Notebook on a nanobody against ribosomal protein uL29

The target is the large ribosomal subunit protein uL29 from Pseudomonadota, a small, mostly helical protein of the ribosome's large subunit. The binder is a nanobody. Every structure and every outcome here is computed, not measured: each effect reported rests on how a structure prediction model scores the interface. Whether any of these designs binds in reality is unknown.

Target sequence: MKASELRVKNKEELEKELRELLKARISLSMQMATQQSTNTSEIKKVRRDIARVRTVIKEKESIE
Starting design: QVQLVESGGGLVQPGGSLRLSCAASRSVSSFTQVGWYRQAPGKERESVASHLSGGRIVYADSVKGRFTISRDNAKNTVYLQMNSLKPEDTAVYYCTTDSRNEKRSSWGQGTQVTVSS

Structure prediction before any mutation:
Amino acid sequence: MKASELRVKNKEELEKELRELLKARISLSMQMATQQSTNTSEIKKVRRDIARVRTVIKEKESIE
Amino acid sequence: QVQLVESGGGLVQPGGSLRLSCAASRSVSSFTQVGWYRQAPGKERESVASHLSGGRIVYADSVKGRFTISRDNAKNTVYLQMNSLKPEDTAVYYCTTDSRNEKRSSWGQGTQVTVSS
Repeated sequence: MKASELRVKNKEELEKELRELLKARISLSMQMATQQSTNTSEIKKVRRDIARVRTVIKEKESIE
Repeated sequence: QVQLVESGGGLVQPGGSLRLSCAASRSVSSFTQVGWYRQAPGKERESVASHLSGGRIVYADSVKGRFTISRDNAKNTVYLQMNSLKPEDTAVYYCTTDSRNEKRSSWGQGTQVTVSS
């Protein structure tokens, strides 16, 4: 997910995106704990996306 | 609560232009972000343009170069100039604003834009 795609979104949509990513992280962690998946690259991508969304949210809050 | 009222929608032929307006019940200079979303039948609502309070403007790739967001602080109005319209631009267009003092975004009622022969 590109930062440019996130920057066009409003506050409400960014918060929804963050919630969905946090749910995905939990789901992937459960899949790994039950040995249904060993794909560590997918959870790393979700973690990067979470960080990027939080960065964009903070960026918009600091604009004056 | 901020009230937002869109206008300027209508039926236009492909290649045509429309200018949407969004009148706000509060000064547009007080918003951290103003923007436009659209929702086509059977699709999720998507952002098309955003104007941040610091002056930064961002567009969705699908409309970049064709749409221009602007605002007029004296008239308390946000605009979306839509040029080179395509049938794919057919949707209900919503004005939306964010403010520092509110957790939720504010939304207008929407205005229909139809691009068809």

Residues are numbered sequentially along each chain, so the nanobody positions do not follow an antibody numbering scheme.

In the predicted complex, the starting design sits across two stretches of the target, one running from E5 to E15 and the other from K60 to E64 near the end of the chain. The site is rich in charge, with V8 and I63 as its main greasy spots. From the first binder loop, Q33 hydrogen-bonds to K60 and to the backbone of K9. Framework residue Y37 holds N10 and E13, and S47 reaches V8. In the second loop, S50 and V58 lie against V8, L52 covers I63, and R56 pairs with E59 while sitting uncomfortably near R7. The third loop does much of the polar work: T96 and S105 bond N10, D98 bonds the backbone of K11, S99 and E102 use their own backbones to hold K11, and R100 pairs with E64. W107 bonds E12.

Each mutant below is built on the reference, meaning the leading design at that point, and replaces it only if its predicted binding is better.

The first mutant is S50M/V58Y/Y59I, three substitutions in or beside the second loop. In the starting design S50 touches V8, V58 touches R7 and V8, and Y59 only comes near V8. Here is the call for S50M/V58Y/Y59I: binding is predicted to be up. M50 now covers N10 as well as V8, while Y58 keeps R7 and V8. R56 gives up its pairing with E59 but also its crowding with R7. The likely reason is the larger side chains at 50 and 58, which can bury more of the surface around V8, though the three changes are not separated. All three carry forward into the reference.

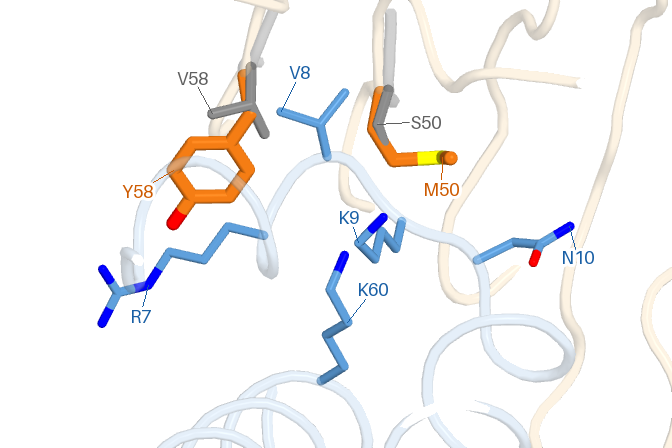
Close-up of S50M and V58Y with target residues R7, V8, K9, N10 and K60; the old side chains are gray, the new ones orange and the target's residues blue. Dashes in these pictures mark polar contacts in a single prediction; the text counts only contacts that most of the models share.

Next comes Q33L/S99A/S105N. Q33 bonds K60 and the backbone of K9, S99 holds K11 through its own backbone, and S105 bonds N10 and the backbone of E12. The affinity class for Q33L/S99A/S105N is predicted to be badly compromised. The nanobody settles somewhere else on the target, with L33 against A24 and N105 reaching S27 and Q31. Leucine cannot replace the hydrogen bonds of glutamine, which may help explain why the original placement is lost, but the three substitutions share the blame.

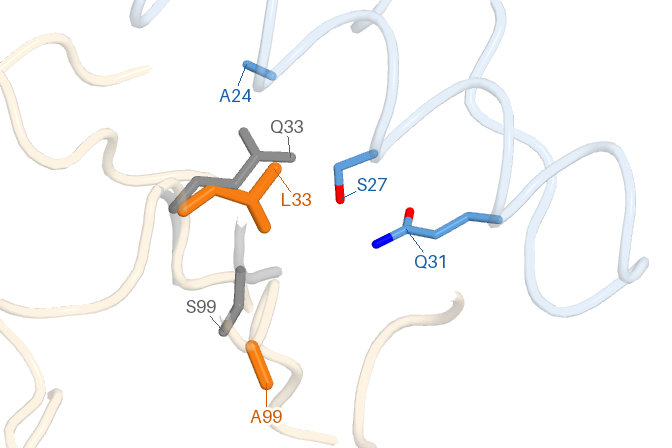
Close-up of Q33L and S99A, the old binder laid onto the new pose, with target residues A24, S27 and Q31.

The mutant M50S/S99G/K103R returns position 50 to serine. M50 covers V8 and N10, S99 holds K11 by its backbone, and K103 merely lies near K11. Against the reference, the M50S/S99G/K103R variant is predicted to lose on affinity. S50 keeps V8 and bonds the backbone of R7, but no longer covers N10. G99 keeps the backbone bond to K11, and R103 stays loosely placed near K11 and E15. Serine's small size, leaving less contact than methionine, is a reasonable suspect.

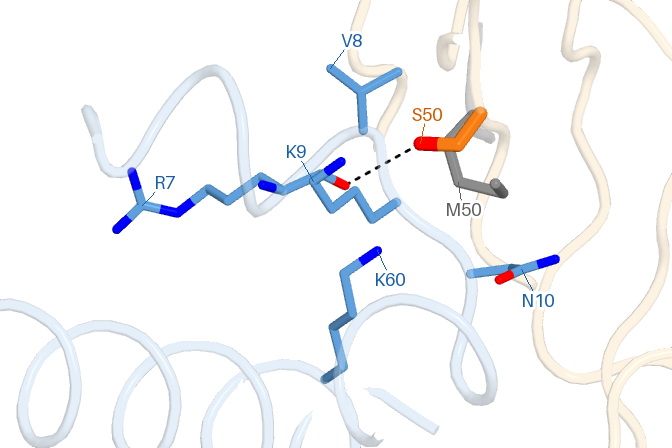
Close-up of M50S with target residues R7, V8, K9, N10 and K60.

Y58Q/R100K pairs a second-loop change with a third-loop one. Y58 lies on R7 and V8, and R100 in this reference is only loosely near K11. Here is the call for Y58Q/R100K: binding is predicted to be sharply down. Q58 still touches R7 and V8, and K100 now lies against E64, while M50 loses N10 and W107 loses some of its hold on E12. Glutamine lacks tyrosine's aromatic ring, which may matter here, but the contacts do not account for so large a drop.

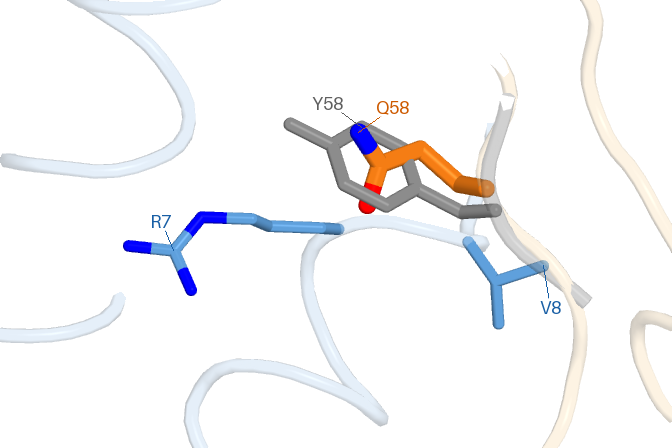
Close-up of Y58Q with target residues R7 and V8.

F31L/M50F/S105K changes all three loops. F31 has no steady contact, M50 covers V8 and N10, and S105 bonds N10 and the backbone of E12. The predicted affinity class for F31L/M50F/S105K is heavily compromised. The model settles on no trustworthy placement, so there are no new contacts to read. Lysine is far larger than serine and may not fit where S105 sits, but none of the three changes is isolated.

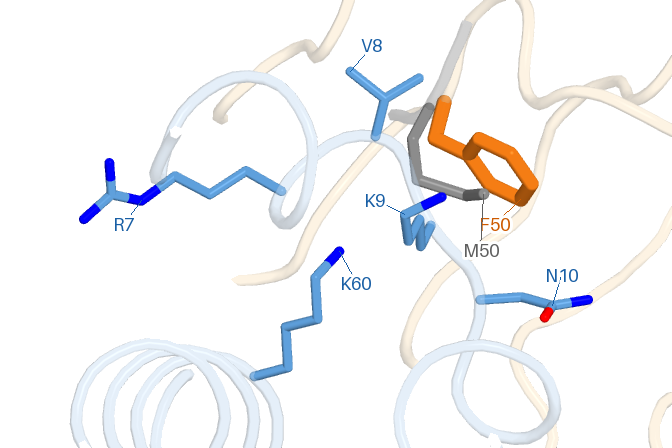
Close-up of M50F, laid onto the earlier design's pose, with target residues R7, V8, K9, N10 and K60.

Q33F/M50S removes the glutamine that bonds K60 and the backbone of K9, together with the methionine over V8 and N10. Against the reference, the Q33F/M50S variant is predicted to lose on affinity by a wide margin. Again the predicted complex is too uncertain to interpret. M50S came with a milder loss in its earlier company, which points some suspicion at Q33F: phenylalanine's side chain cannot make the hydrogen bonds that glutamine does.

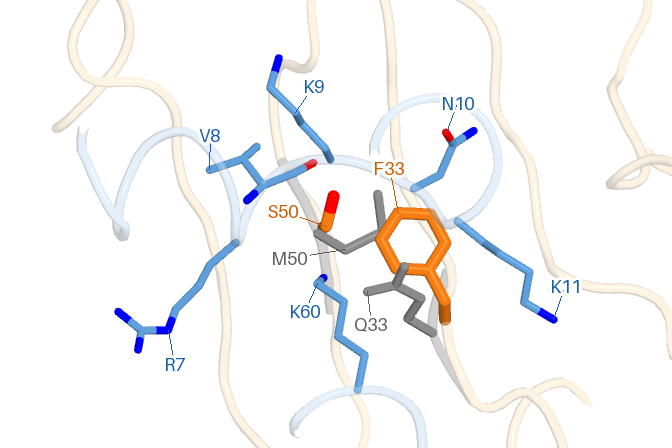
Close-up of Q33F and M50S, laid onto the earlier design's pose, with target residues R7, V8, K9, N10, K11 and K60.

In Y58L/T96V, the tyrosine on R7 and V8 becomes leucine, and the threonine that bonds N10 becomes valine. Here is the call for Y58L/T96V: binding is predicted to be far down. No dependable arrangement emerges. Valine is close to threonine in size but has no hydroxyl, so its side chain cannot bond N10. That is one plausible cause, with the loss of tyrosine inseparable from it.

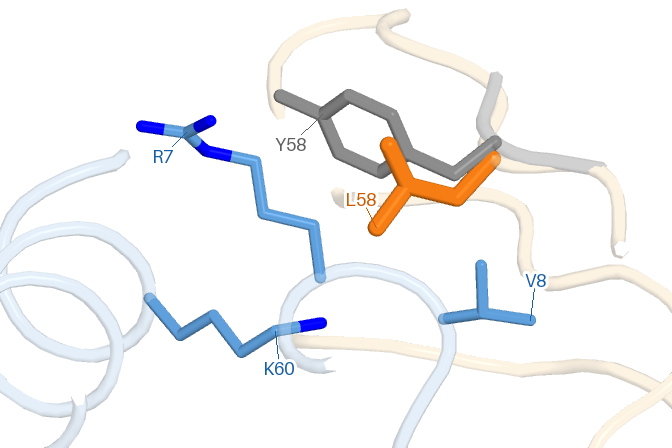
Close-up of Y58L, laid onto the earlier design's pose, with target residues R7, V8 and K60.

S53R/R104G moves an arginine's worth of charge from the third loop to the second. S53 lies near I63 and E64 without gripping either, and R104 has no steady contact. The affinity class for S53R/R104G is predicted to be improved. R53 sits near E64, G104 comes close to K11, E12 and E15, and S105 gains a bond to the backbone of K11. A positive side chain near the negative E64 is a sensible partial explanation, though the contribution of G104 is not isolated. The reference now carries R53 and G104 alongside M50, Y58 and I59.

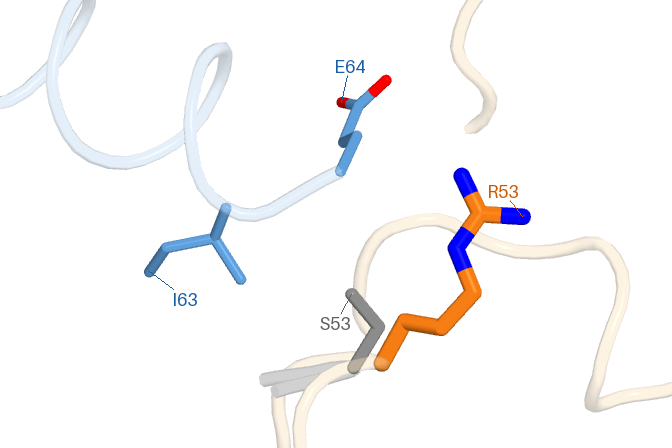
Close-up of S53R with target residues I63 and E64.

D98E/G104H works on the third loop. D98 lies on N10 and K11 and bonds the backbone of K11, while G104 is loosely near K11, E12 and E15. Against the reference, the D98E/G104H variant is predicted to lose heavily on affinity. E98 keeps its contacts and adds the backbone of E12, H104 bonds E12, and S105 gains bonds there too. Yet Q33 loses the backbone of K9, T96 loses N10, and S99 lets go of K11. Both new side chains are larger, and making room for them may disturb the neighbouring bonds.

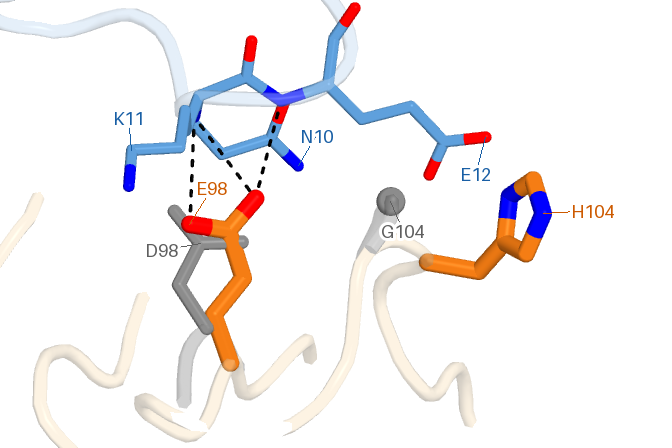
Close-up of D98E and G104H with target residues N10, K11 and E12.

R53W/G54D/Y58I is confined to the second loop. R53 lies near E64, G54 near I63, and Y58 on R7 and V8. Here is the call for R53W/G54D/Y58I: binding is predicted to be down by a wide margin. The model offers no reliable pose. The first two changes remove a positive charge and add a negative one close to E64, which is likely to be unfavourable, and the loss of Y58 may add to it.

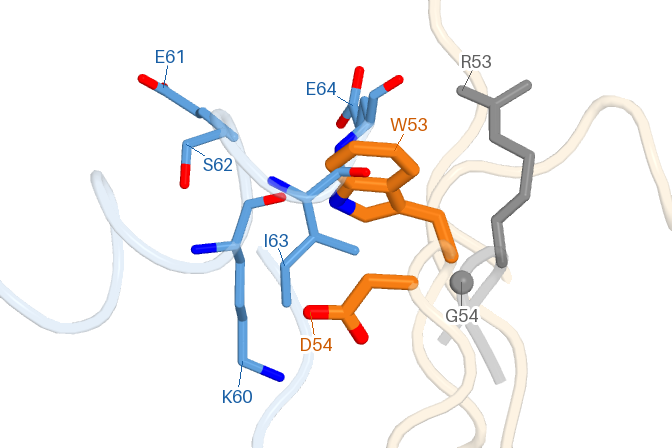
Close-up of R53W and G54D, laid onto the earlier design's pose, with target residues K60, E61, S62, I63 and E64.

L52K/R53Q/G104R replaces the leucine that covers I63, the arginine near E64 and the glycine near K11, E12 and E15. The predicted affinity class for L52K/R53Q/G104R is severely compromised. No pose can be relied on. A lysine at 52 brings positive charge toward K60, where repulsion is a plausible problem, but the other two changes cloud the reading.

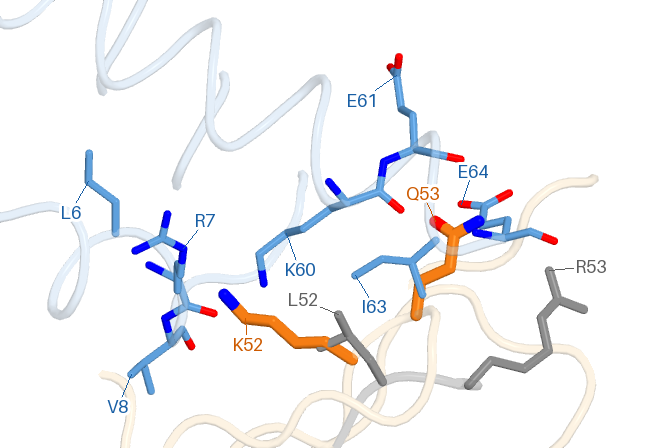
Close-up of R53Q and L52K, laid onto the earlier design's pose, with target residues L6, R7, V8, K60, E61, I63 and E64.

M50S/Y58A trims both large second-loop side chains, M50 over V8 and N10 and Y58 over R7 and V8. Against the reference, the M50S/Y58A variant is predicted to lose on affinity, plainly but not drastically. The pose survives: S50 bonds the backbone of R7 and keeps V8, and A58 still touches R7 and V8. R56 again crowds R7, and D61 comes near the like-charged E5. The smaller side chains probably cover the target less well.

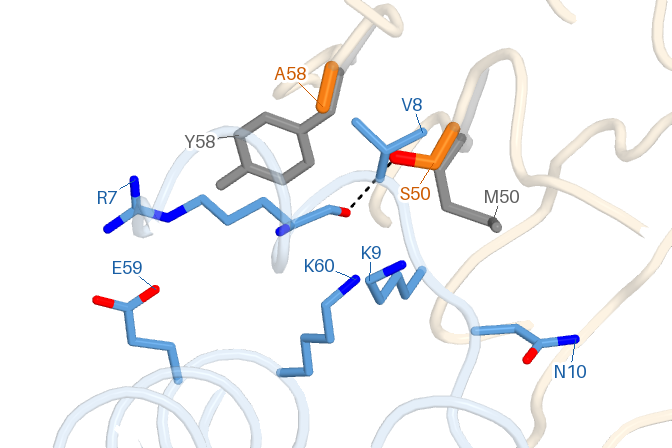
Close-up of M50S and Y58A with target residues R7, V8, K9, N10, E59 and K60.

Y58W/S105H keeps an aromatic residue over R7 and V8 and replaces the serine that bonds N10 and the backbones of K11 and E12. Here is the call for Y58W/S105H: binding is predicted to be steeply down. The complex cannot be placed with confidence. Both new side chains are bulkier than the old ones, so poor fit is a fair guess, at either position or both.

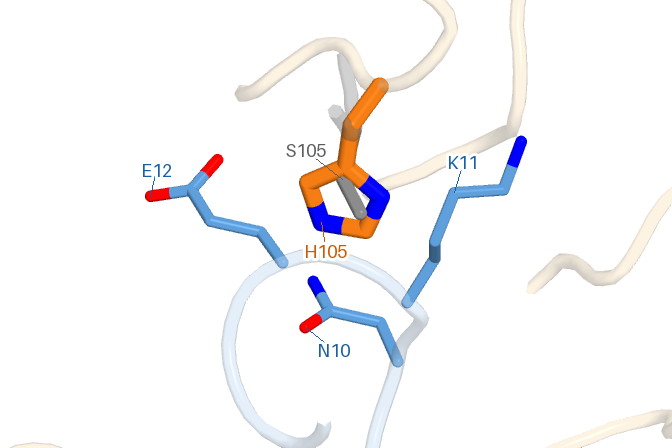
Close-up of S105H, laid onto the earlier design's pose, with target residues N10, K11 and E12.

Y58L/S105D brings leucine back to 58, giving up the aromatic contact with R7 and V8, and swaps the same well-bonded serine for aspartate. The affinity class for Y58L/S105D is predicted to be strongly compromised. No firm pose is found. Aspartate is not much larger than serine, but its negative charge would sit close to E12, where repulsion is likely.

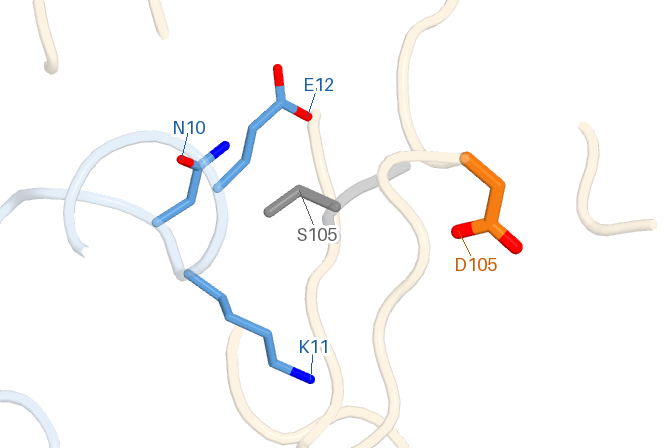
Close-up of S105D, laid onto the earlier design's pose, with target residues N10, K11 and E12.

G104Y/S105Y puts two tyrosines side by side, in place of the glycine near K11, E12 and E15 and the serine bonded to N10, K11 and E12. Against the reference, the G104Y/S105Y variant is predicted to lose on affinity by a large margin. The placement is unresolved. Two large rings where the smallest residues sat may simply be too much bulk.

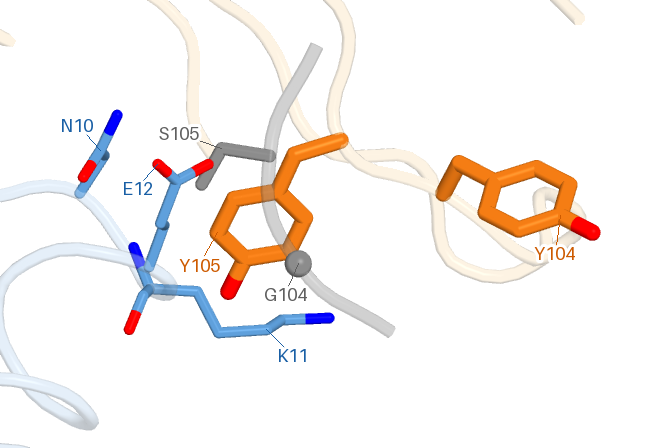
Close-up of S105Y and G104Y, laid onto the earlier design's pose, with target residues N10, K11 and E12.

S99Q/S105Y keeps G104 and tests tyrosine at 105 with a different partner. S99 holds K11 through its backbone, and S105 has the bonds already described. Here is the call for S99Q/S105Y: binding is predicted to be far down. Once more the pose is unreliable. Tyrosine's size at 105 is again a candidate, though glutamine at 99 is also larger than what it replaces.

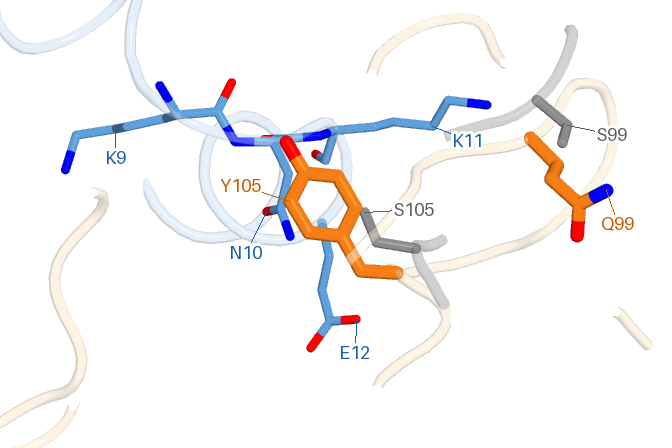
Close-up of S105Y and S99Q, laid onto the earlier design's pose, with target residues K9, N10, K11 and E12.

Y58S/E102G/S105P replaces the tyrosine on R7 and V8, the glutamate whose backbone bonds K11, and the serine that bonds N10, K11 and E12. The predicted affinity class for Y58S/E102G/S105P is deeply compromised. There is no settled pose to examine. Proline's side chain cannot form the hydrogen bonds that serine's does, which is one likely contributor among three changes.

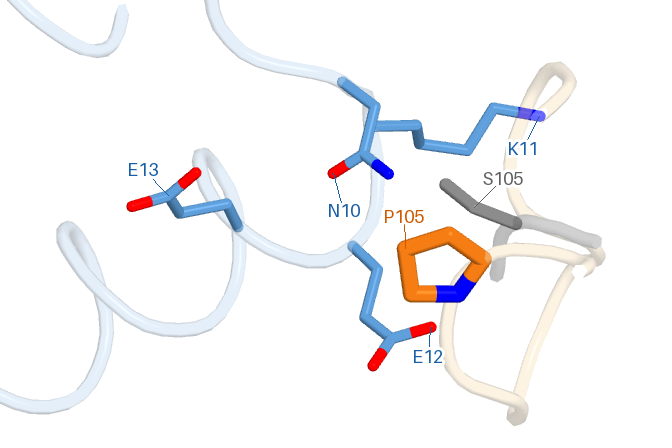
Close-up of S105P, laid onto the earlier design's pose, with target residues N10, K11, E12 and E13.

L52E/E102S takes the leucine that covers I63 to glutamate, and the glutamate whose backbone bonds K11 to serine. Against the reference, the L52E/E102S variant is predicted to win on affinity. E52 forms a salt bridge with K60 and still lies against I63, and S102 keeps the backbone bond to K11. T32 now touches I63 and R53 bonds the backbone of E64, although D61 comes near E5. Opposite charges at E52 and K60 are the natural explanation, with any share due to E102S unresolved. Both substitutions are kept.

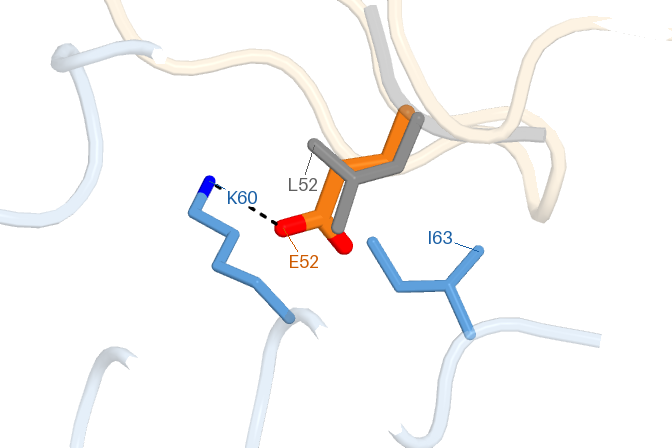
Close-up of L52E with target residues K60 and I63.

This last mutant is the overall best, and its predicted binding is far better than that of the starting design. It carries S50M, L52E, S53R, V58Y, Y59I, E102S and R104G, and its modelled interface is confident.

Final design: QVQLVESGGGLVQPGGSLRLSCAASRSVSSFTQVGWYRQAPGKERESVAMHERGGRIYIADSVKGRFTISRDNAKNTVYLQMNSLKPEDTAVYYCTTDSRNSKGSSWGQGTQVTVSS

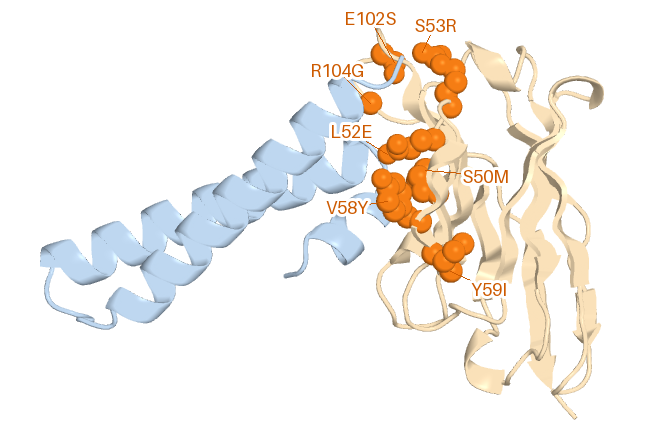
The whole final complex, with the target pale blue, the binder pale orange and the side chains that differ from the start shown as orange spheres.

What the predictions favor against this target is a binder that matches its charges and keeps its small polar contacts intact. Around V8, R7 and N10, they favor a long, flexible nonpolar side chain at 50 and tyrosine at 58. Serine at 50 accompanies a loss each time it returns, and every replacement of Y58 falls short, whether polar, greasy, small or a larger aromatic, though always alongside another change. Near the end of the target chain, a negative residue at 52 suits K60 and a positive one at 53 suits E64; the mutants with lysine at 52, or without the arginine at 53, do poorly. Q33 appears to need its hydrogen bonds to K60 and K9, since leucine and phenylalanine both accompany large losses. In the third loop, S105 looks the least tolerant: larger, charged and rigid replacements all coincide with steep drops, so a small hydroxyl side chain beside N10, K11 and E12 is the safe choice. Glycine at 104 is favored over the bulkier residues tried there. T96 and D98 are best left alone, on the thinner evidence of one combined mutant each. At 99 and 102 the backbone makes the contact with K11, so the side chain may matter less, but that is not tested in isolation. The things to avoid are bulk at 104 and 105, positive charge facing K60, negative charge facing E12 or E64, and greasy side chains where Q33 and T96 make their hydrogen bonds.